Interviewer: The target is a Rieske domain-containing protein from Actinomycetes: MTDREPTWLPAGSRADLAAEGALVVSGPRGAIAVFDTPEGPRALSDTCTHGQASLCEGWVEDGTVECPAHLAVFSLRTGQALSGPATEPATAYRVEVRGDTVGVLLDATGPEGAG

The starting antibody Fv has heavy (HC) and light (LC) chains, each numbered sequentially: VH: EVQLVESGGGLVQPGGSLRLSCAASGFSFSSSRMNWVRQAPGKGLEWVGEILHGGTGYTTHYAESVKGRFTISRDDSKNSLYLQMNSLKTEDTAVYYCARFQRPRRYGGRILAPESPWGQGTTVTVSS VL: DIVMTQTPLSLSVTPGQPASISCKSSQSLLEGDRYTYLNWVLQKPGQSPQRLIYEVSNRYSGVPDRFSGSGSGTDFTLKISRVEAEDVGVYYCMQDLNGYTFGQGTKLEIK

Here is the predicted structure of the unmutated complex.
Amino acid sequence: MTDREPTWLPAGSRADLAAEGALVVSGPRGAIAVFDTPEGPRALSDTCTHGQASLCEGWVEDGTVECPAHLAVFSLRTGQALSGPATEPATAYRVEVRGDTVGVLLDATGPEGAG
Amino acid sequence: EVQLVESGGGLVQPGGSLRLSCAASGFSFSSSRMNWVRQAPGKGLEWVGEILHGGTGYTTHYAESVKGRFTISRDDSKNSLYLQMNSLKTEDTAVYYCARFQRPRRYGGRILAPESPWGQGTTVTVSS
Amino acid sequence: DIVMTQTPLSLSVTPGQPASISCKSSQSLLEGDRYTYLNWVLQKPGQSPQRLIYEVSNRYSGVPDRFSGSGSGTDFTLKISRVEAEDVGVYYCMQDLNGYTFGQGTKLEIK
């Protein structure tokens, strides 16, 4: 087991996130979507667990994102599938802003993302 | 400033090949759906194809008229979009535009539509 | 493929008069009761295309308010309340629900 800090993966500038509403960055386990929300940036694995669709292209409202292909809804905080057809959660990542850059914390083994 | 600049057009014989490039700046290229659209002389706009971002595995889709002959690719590290055109026909003669067609998002109770620029175009002429 | 059909294909309008362009899609462009994937694009003479309207009726920044869009489902209309000389060009409707397709274009000229 290790004590090392999680890897910080830059996703883009604060300005780009605000203008786009969401950004996509390539992570070691696949693409990660970072969403601009009133409560702060949120990050989920980008591939909808129901099928091959991108959550960053989905509809964001009230702390949720709706998958554009089959309208499955996920919590932006936890990744939990909130309405069908998806039943498997998306992976939630912590977001940390450093200066002008929004980044995703890649936690090698921790289960901390639930909650 | 948001910009798309196409290059690589020219004169080529039927059956030949040509590779177009599009350099992008001023927006998050890696998060964007990118497209090629063409316009034959005196004709309307025709979608050629698209390449999606890494979240989809860089999925591509093509108009039937070019399927099997044209390949779209991208290099996110260079903010560049490419169109490889093989087995060119005289009916492929057109101005080729690269364009960003971003799907709007609901954001905070309103629809957010990020900028969707078009380039200035590059001309491909396929002639004997 | 979703087919987009524009009428008329050509308009000649006296300056200051209104213009109206119809666009029909072969299937509904409404997805999930939430968004209608209908856009309007203008290509002025000698220029690359430019965006005018997204989601039926929303003007892009810099587009004059004399341009308005309306419609639903499969039937859409672009109106120009008072045509000006700078409005000449070819107007295309475009769907972005499934792939992308353009109407045939409507050429607007000044009488």

Designer: All structures and binding changes here are predicted, not measured.

Interviewer: What is the verdict on LC Y35H?

Designer: Neutral in the prediction, so tyrosine stays. In CDR-L1, Tyr35 rests against target Trp59. Histidine keeps that contact and adds a hydrogen bond to it, so either ring seems to serve.

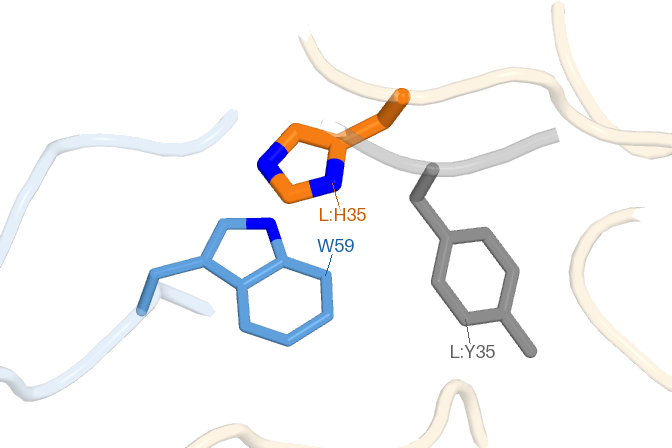
LC Y35H beside target Trp59, with the old side chain gray, the new one orange and target residues blue. Only one of the repeated predictions is pictured each time, with dashes for its possible hydrogen bonds; the text goes by what most predictions agree on, which may be fewer bonds.

Interviewer: Does HC T56L improve complementarity at the interface?

Designer: Yes, predicted binding improves. Thr56 in CDR-H2 only grazes target Ser54, whereas leucine lies against both Ala53 and Ser54, probably thanks to its longer nonpolar side chain. Elsewhere, new contacts include a hydrogen bond from HC Tyr58 to target Ser26. This design becomes the parent sequence.

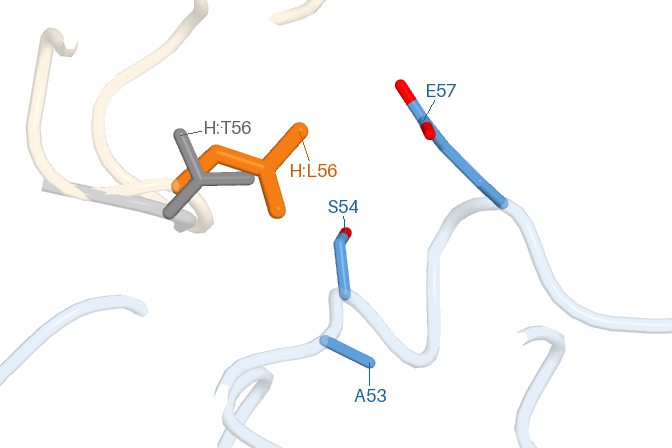
HC T56L with target Ala53, Ser54 and Glu57.

Interviewer: Would ordering HC H53M give me a better binder?

Designer: No, a far worse one is expected. His53 in CDR-H2 hydrogen-bonds to target Glu57. Methionine cannot donate that bond and only brushes target Ser54 and Cys56. Hydrogen bonds from HC Ser30 and Tyr58 disappear too.

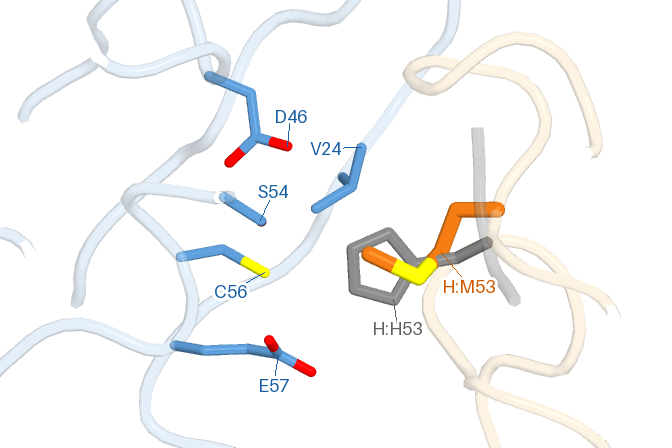
HC H53M with target Ser54, Cys56 and Glu57.

Interviewer: Your verdict on HC S30Q?

Designer: Beneficial, as modelled. Ser30 in CDR-H1 hydrogen-bonds to the backbone of target Val24. Glutamine bonds instead to the backbone of target Ala11 and leans on Val25, so its extra reach apparently suits these strand residues. The replacement joins the parent sequence.

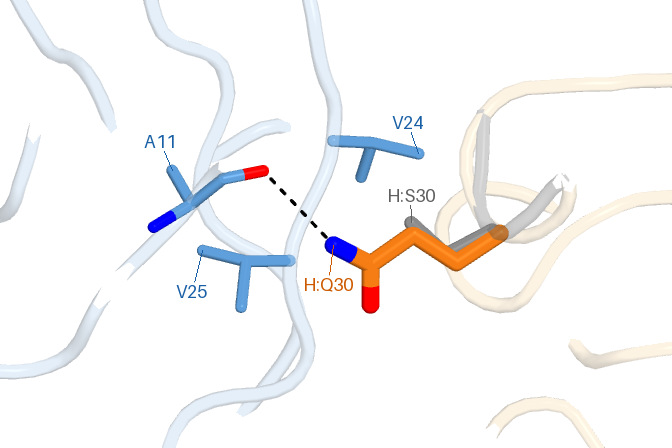
HC S30Q with target Ala11, Val24 and Val25.

Interviewer: Does LC R34G improve the fit?

Designer: No, predicted binding is about unchanged, and arginine stays. Glycine gives up this CDR-L1 residue's packing against target Trp59 and its salt bridge to Glu66. HC Tyr107 gains contacts with target Asp36, which may compensate.

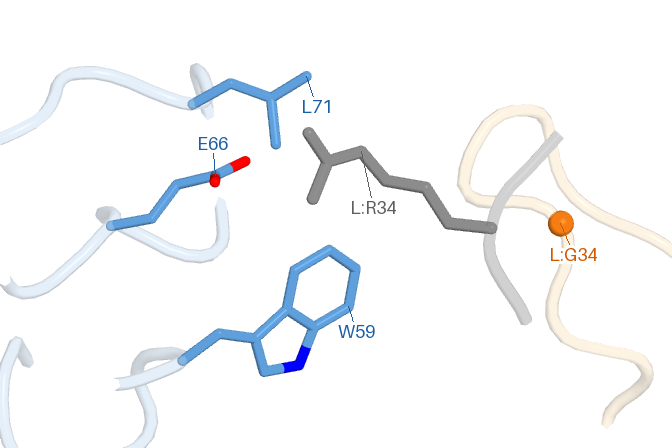
LC R34G with target Trp59, Glu66 and Leu71.

Interviewer: Would HC H53I give me a better binder than I have now?

Designer: No, a much worse one, by prediction. Histidine sits against target Val24 and bonds to Glu57, while isoleucine merely skims Asp46, Ser54 and Glu57. HC Gln30 and Tyr58 also lose contacts. Both nonpolar replacements fail, suggesting this spot needs histidine's polar ring.

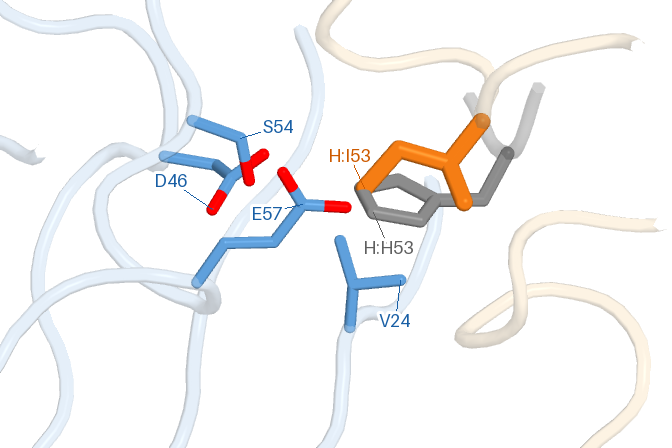
HC H53I with target Val24, Asp46, Ser54 and Glu57.

Interviewer: And the verdict on HC Q30I?

Designer: Detrimental in the prediction. Glutamine's bond to target Ala11 and packing against Val25 give way to glancing contact with Val24 and Ser26. Isoleucine probably lacks both the reach and the polar tip.

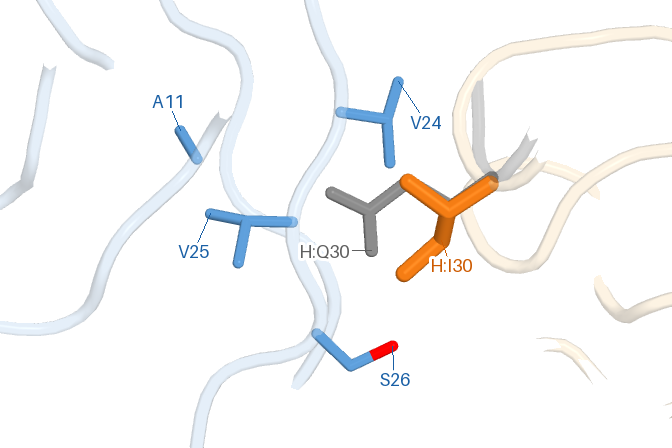
HC Q30I with target Ala11, Val24, Val25 and Ser26.

Interviewer: Do HC G54A and HC Y58N together improve complementarity?

Designer: No, computed binding is much the same, so neither CDR-H2 replacement is kept. Gly54 grazes target Ala31, and alanine adds only a faint touch on Ser26. Asn58 loses tyrosine's hydrogen bond to that serine, which suggests the bond is dispensable.

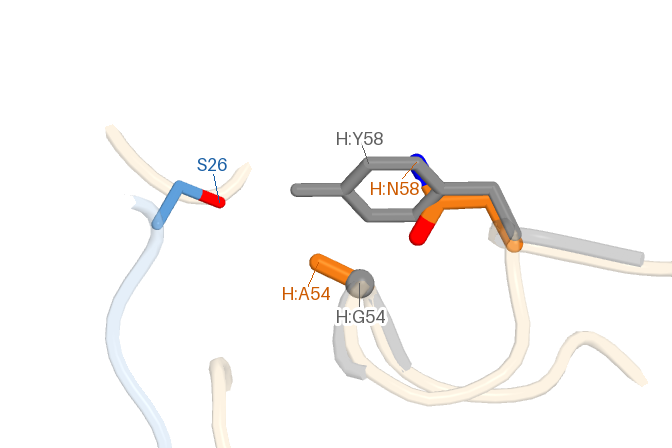
HC G54A and HC Y58N with target Ser26.

Interviewer: Would ordering HC L56Y with HC R105D get me a better binder?

Designer: No, the predicted binder is far worse. Tyr56 keeps leucine's contacts and adds hydrogen bonds to target Ser54 and Glu57. In CDR-H3, however, Asp105 loses arginine's bonds to the backbones of target Glu20 and Cys56, and its packing on Cys56. A short, negative side chain plausibly suits this acidic surface poorly, though the pairing prevents blaming either replacement alone.

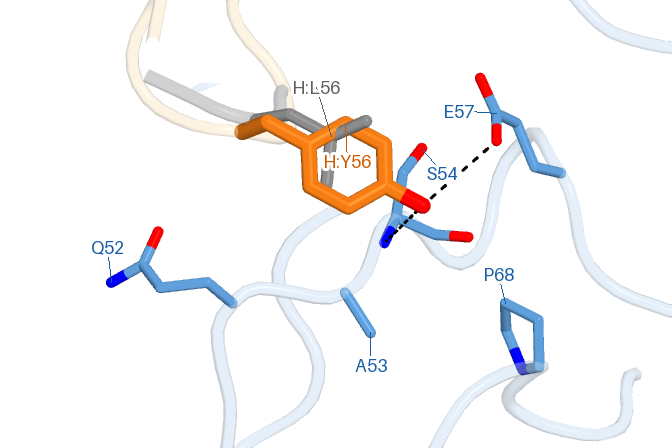
HC L56Y with target Ala53, Ser54 and Glu57.

Interviewer: Verdict on HC R105L with LC R34S?

Designer: Detrimental, as computed. HC Leu105 meets target Gly21 and Glu57 but loses arginine's backbone bonds. LC Ser34 loses the salt bridge to target Glu66 and scarcely reaches Trp59. Since glycine is tolerated there, losing HC Arg105 is the likelier cause.

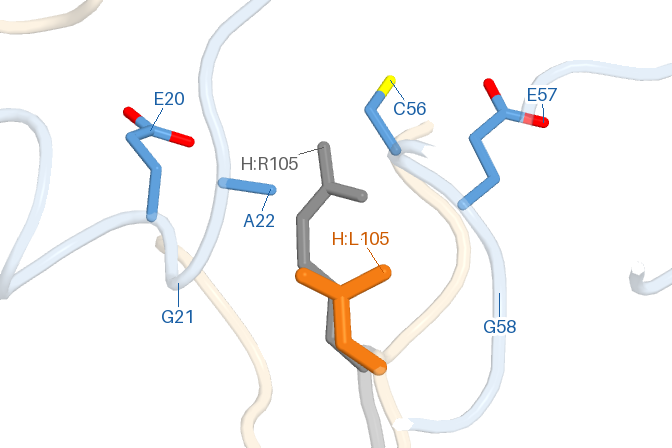
HC R105L with target Glu20, Gly21, Cys56 and Glu57.

Interviewer: Does HC L56V make the interface more complementary?

Designer: No, predicted binding worsens. Valine contacts target Ala53 and Ser54 just as leucine does, and other residues even gain contacts, so the contacts don't explain the drop. Perhaps the shorter side chain fits less snugly.

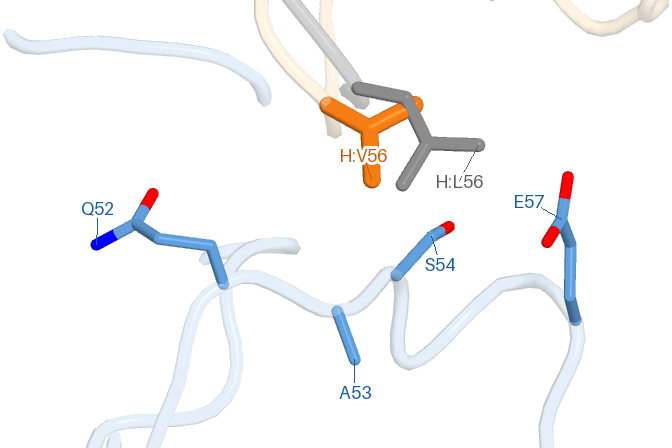
HC L56V with target Ala53 and Ser54.

Interviewer: Would I get a better binder by ordering HC G55A?

Designer: No, a far worse one is predicted. Gly55 in CDR-H2 lies lightly against target Val24, Ala31, Asp46, Thr47 and Ser54. Alanine presses on Val24 and Asp46, while HC Gln30, His53 and Tyr58 lose contacts. Even a methyl group seems enough to push the loop out of place.

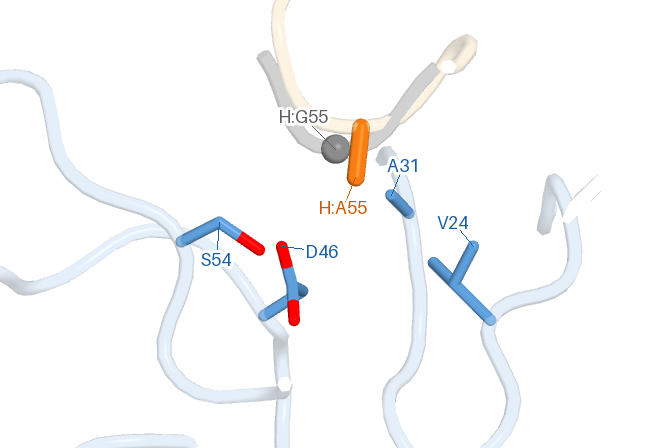
HC G55A with target Val24, Ala31, Asp46 and Ser54.

Interviewer: What is the verdict on HC F27L plus HC R100Y?

Designer: Detrimental, by prediction. Position 27 in CDR-H1 only skims target Asp16 and Glu20 with either side chain. Tyrosine at 100 in CDR-H3 forfeits arginine's salt bridge to target Glu20. That lost charge pairing is the probable cost, though it isn't isolated.

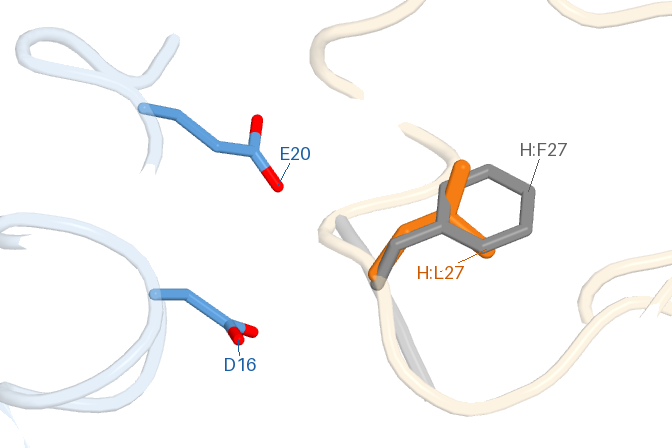
HC F27L with target Asp16 and Glu20.

Interviewer: Do HC G54V and HC G108D improve complementarity?

Designer: Yes, modelled binding improves, and both enter the parent sequence. Where Gly54 hardly meets the target, valine settles against its Val24 and Ser26. Asp108 in CDR-H3 keeps glycine's backbone bond with target Val60 and adds a bond to the Asp62 backbone, despite the like charges of Glu61 and Asp62. HC Ser28 and Gly109 gain contacts, while Tyr58 loses its bond. Either replacement, or both, could be responsible.

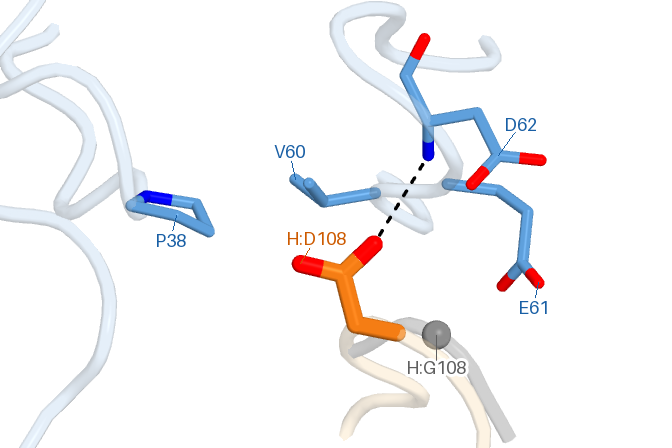
HC G108D with target Val60, Glu61 and Asp62.

Interviewer: Would ordering HC Y107L give me a better binder?

Designer: No, an equivalent one is expected, so tyrosine stays. Tyr107 in CDR-H3 rests on target Gly21 and Val60 and bonds to the Asp36 backbone. Leucine lies against Asp36 and Val60 without that bond, suggesting packing is sufficient here.

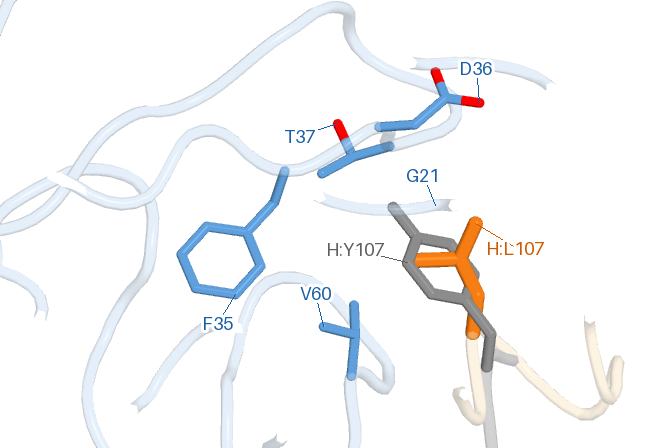
HC Y107L with target Gly21, Asp36 and Val60.

Interviewer: Your verdict on HC D108Y?

Designer: Neutral, as predicted, so aspartate stays. Tyrosine drops the bond to target Asp62, avoids the like charges and reaches target Thr37 and Pro38, changes that may cancel out. The backbone bond with target Val60 persists.

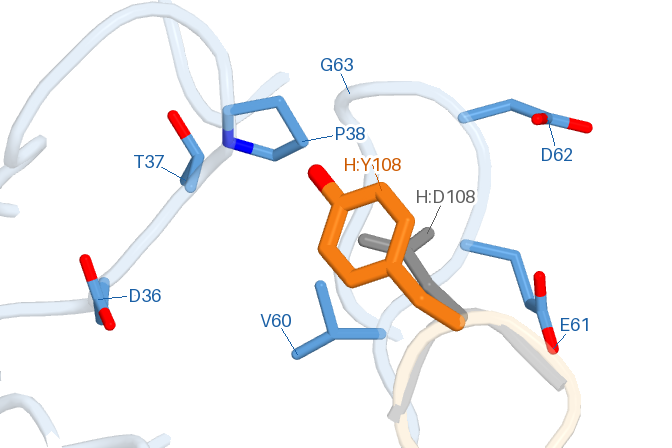
HC D108Y with target Thr37, Pro38, Val60 and Asp62.

Interviewer: Which design comes out best overall?

Designer: The one carrying HC S30Q, G54V, T56L and G108D, predicted to bind far better than the start, with a confidently modelled interface: VH: EVQLVESGGGLVQPGGSLRLSCAASGFSFQSSRMNWVRQAPGKGLEWVGEILHVGLGYTTHYAESVKGRFTISRDDSKNSLYLQMNSLKTEDTAVYYCARFQRPRRYDGRILAPESPWGQGTTVTVSS VL: DIVMTQTPLSLSVTPGQPASISCKSSQSLLEGDRYTYLNWVLQKPGQSPQRLIYEVSNRYSGVPDRFSGSGSGTDFTLKISRVEAEDVGVYYCMQDLNGYTFGQGTKLEIK

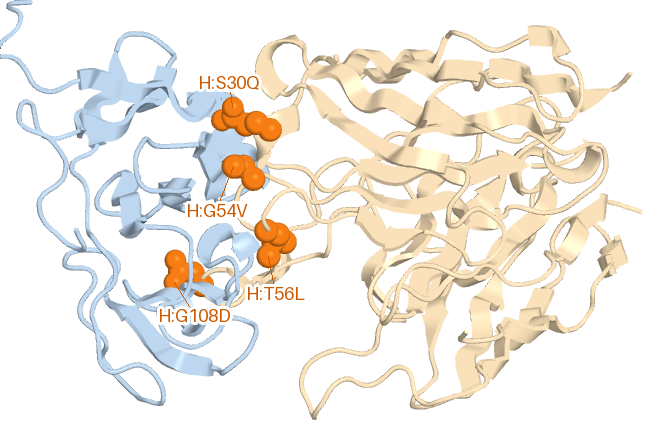
The final complex, with the target pale blue, the binder pale orange and side chains that differ from the start as orange spheres.

Interviewer: What does this target want from a binder?

Designer: The predictions favor hydrogen-bond donors and positive charge facing its acidic surface: HC His53 at target Glu57, HC Arg100 at target Glu20, and HC Arg105 reaching the target backbone. HC Arg33 also pairs with target Glu57, though no replacement tests it. They favor a long polar side chain at HC 30, leucine over threonine or valine at HC 56, and HC Val54 together with Asp108.

CDR-H3 holds target Val60 through backbone bonds, and there is some latitude in the side chains at HC 107 and 108, as at LC 34 and 35. The predictions argue against nonpolar replacements for HC His53 or Gln30, against giving up HC Arg100 or Arg105, and against adding even a small side chain at HC Gly55.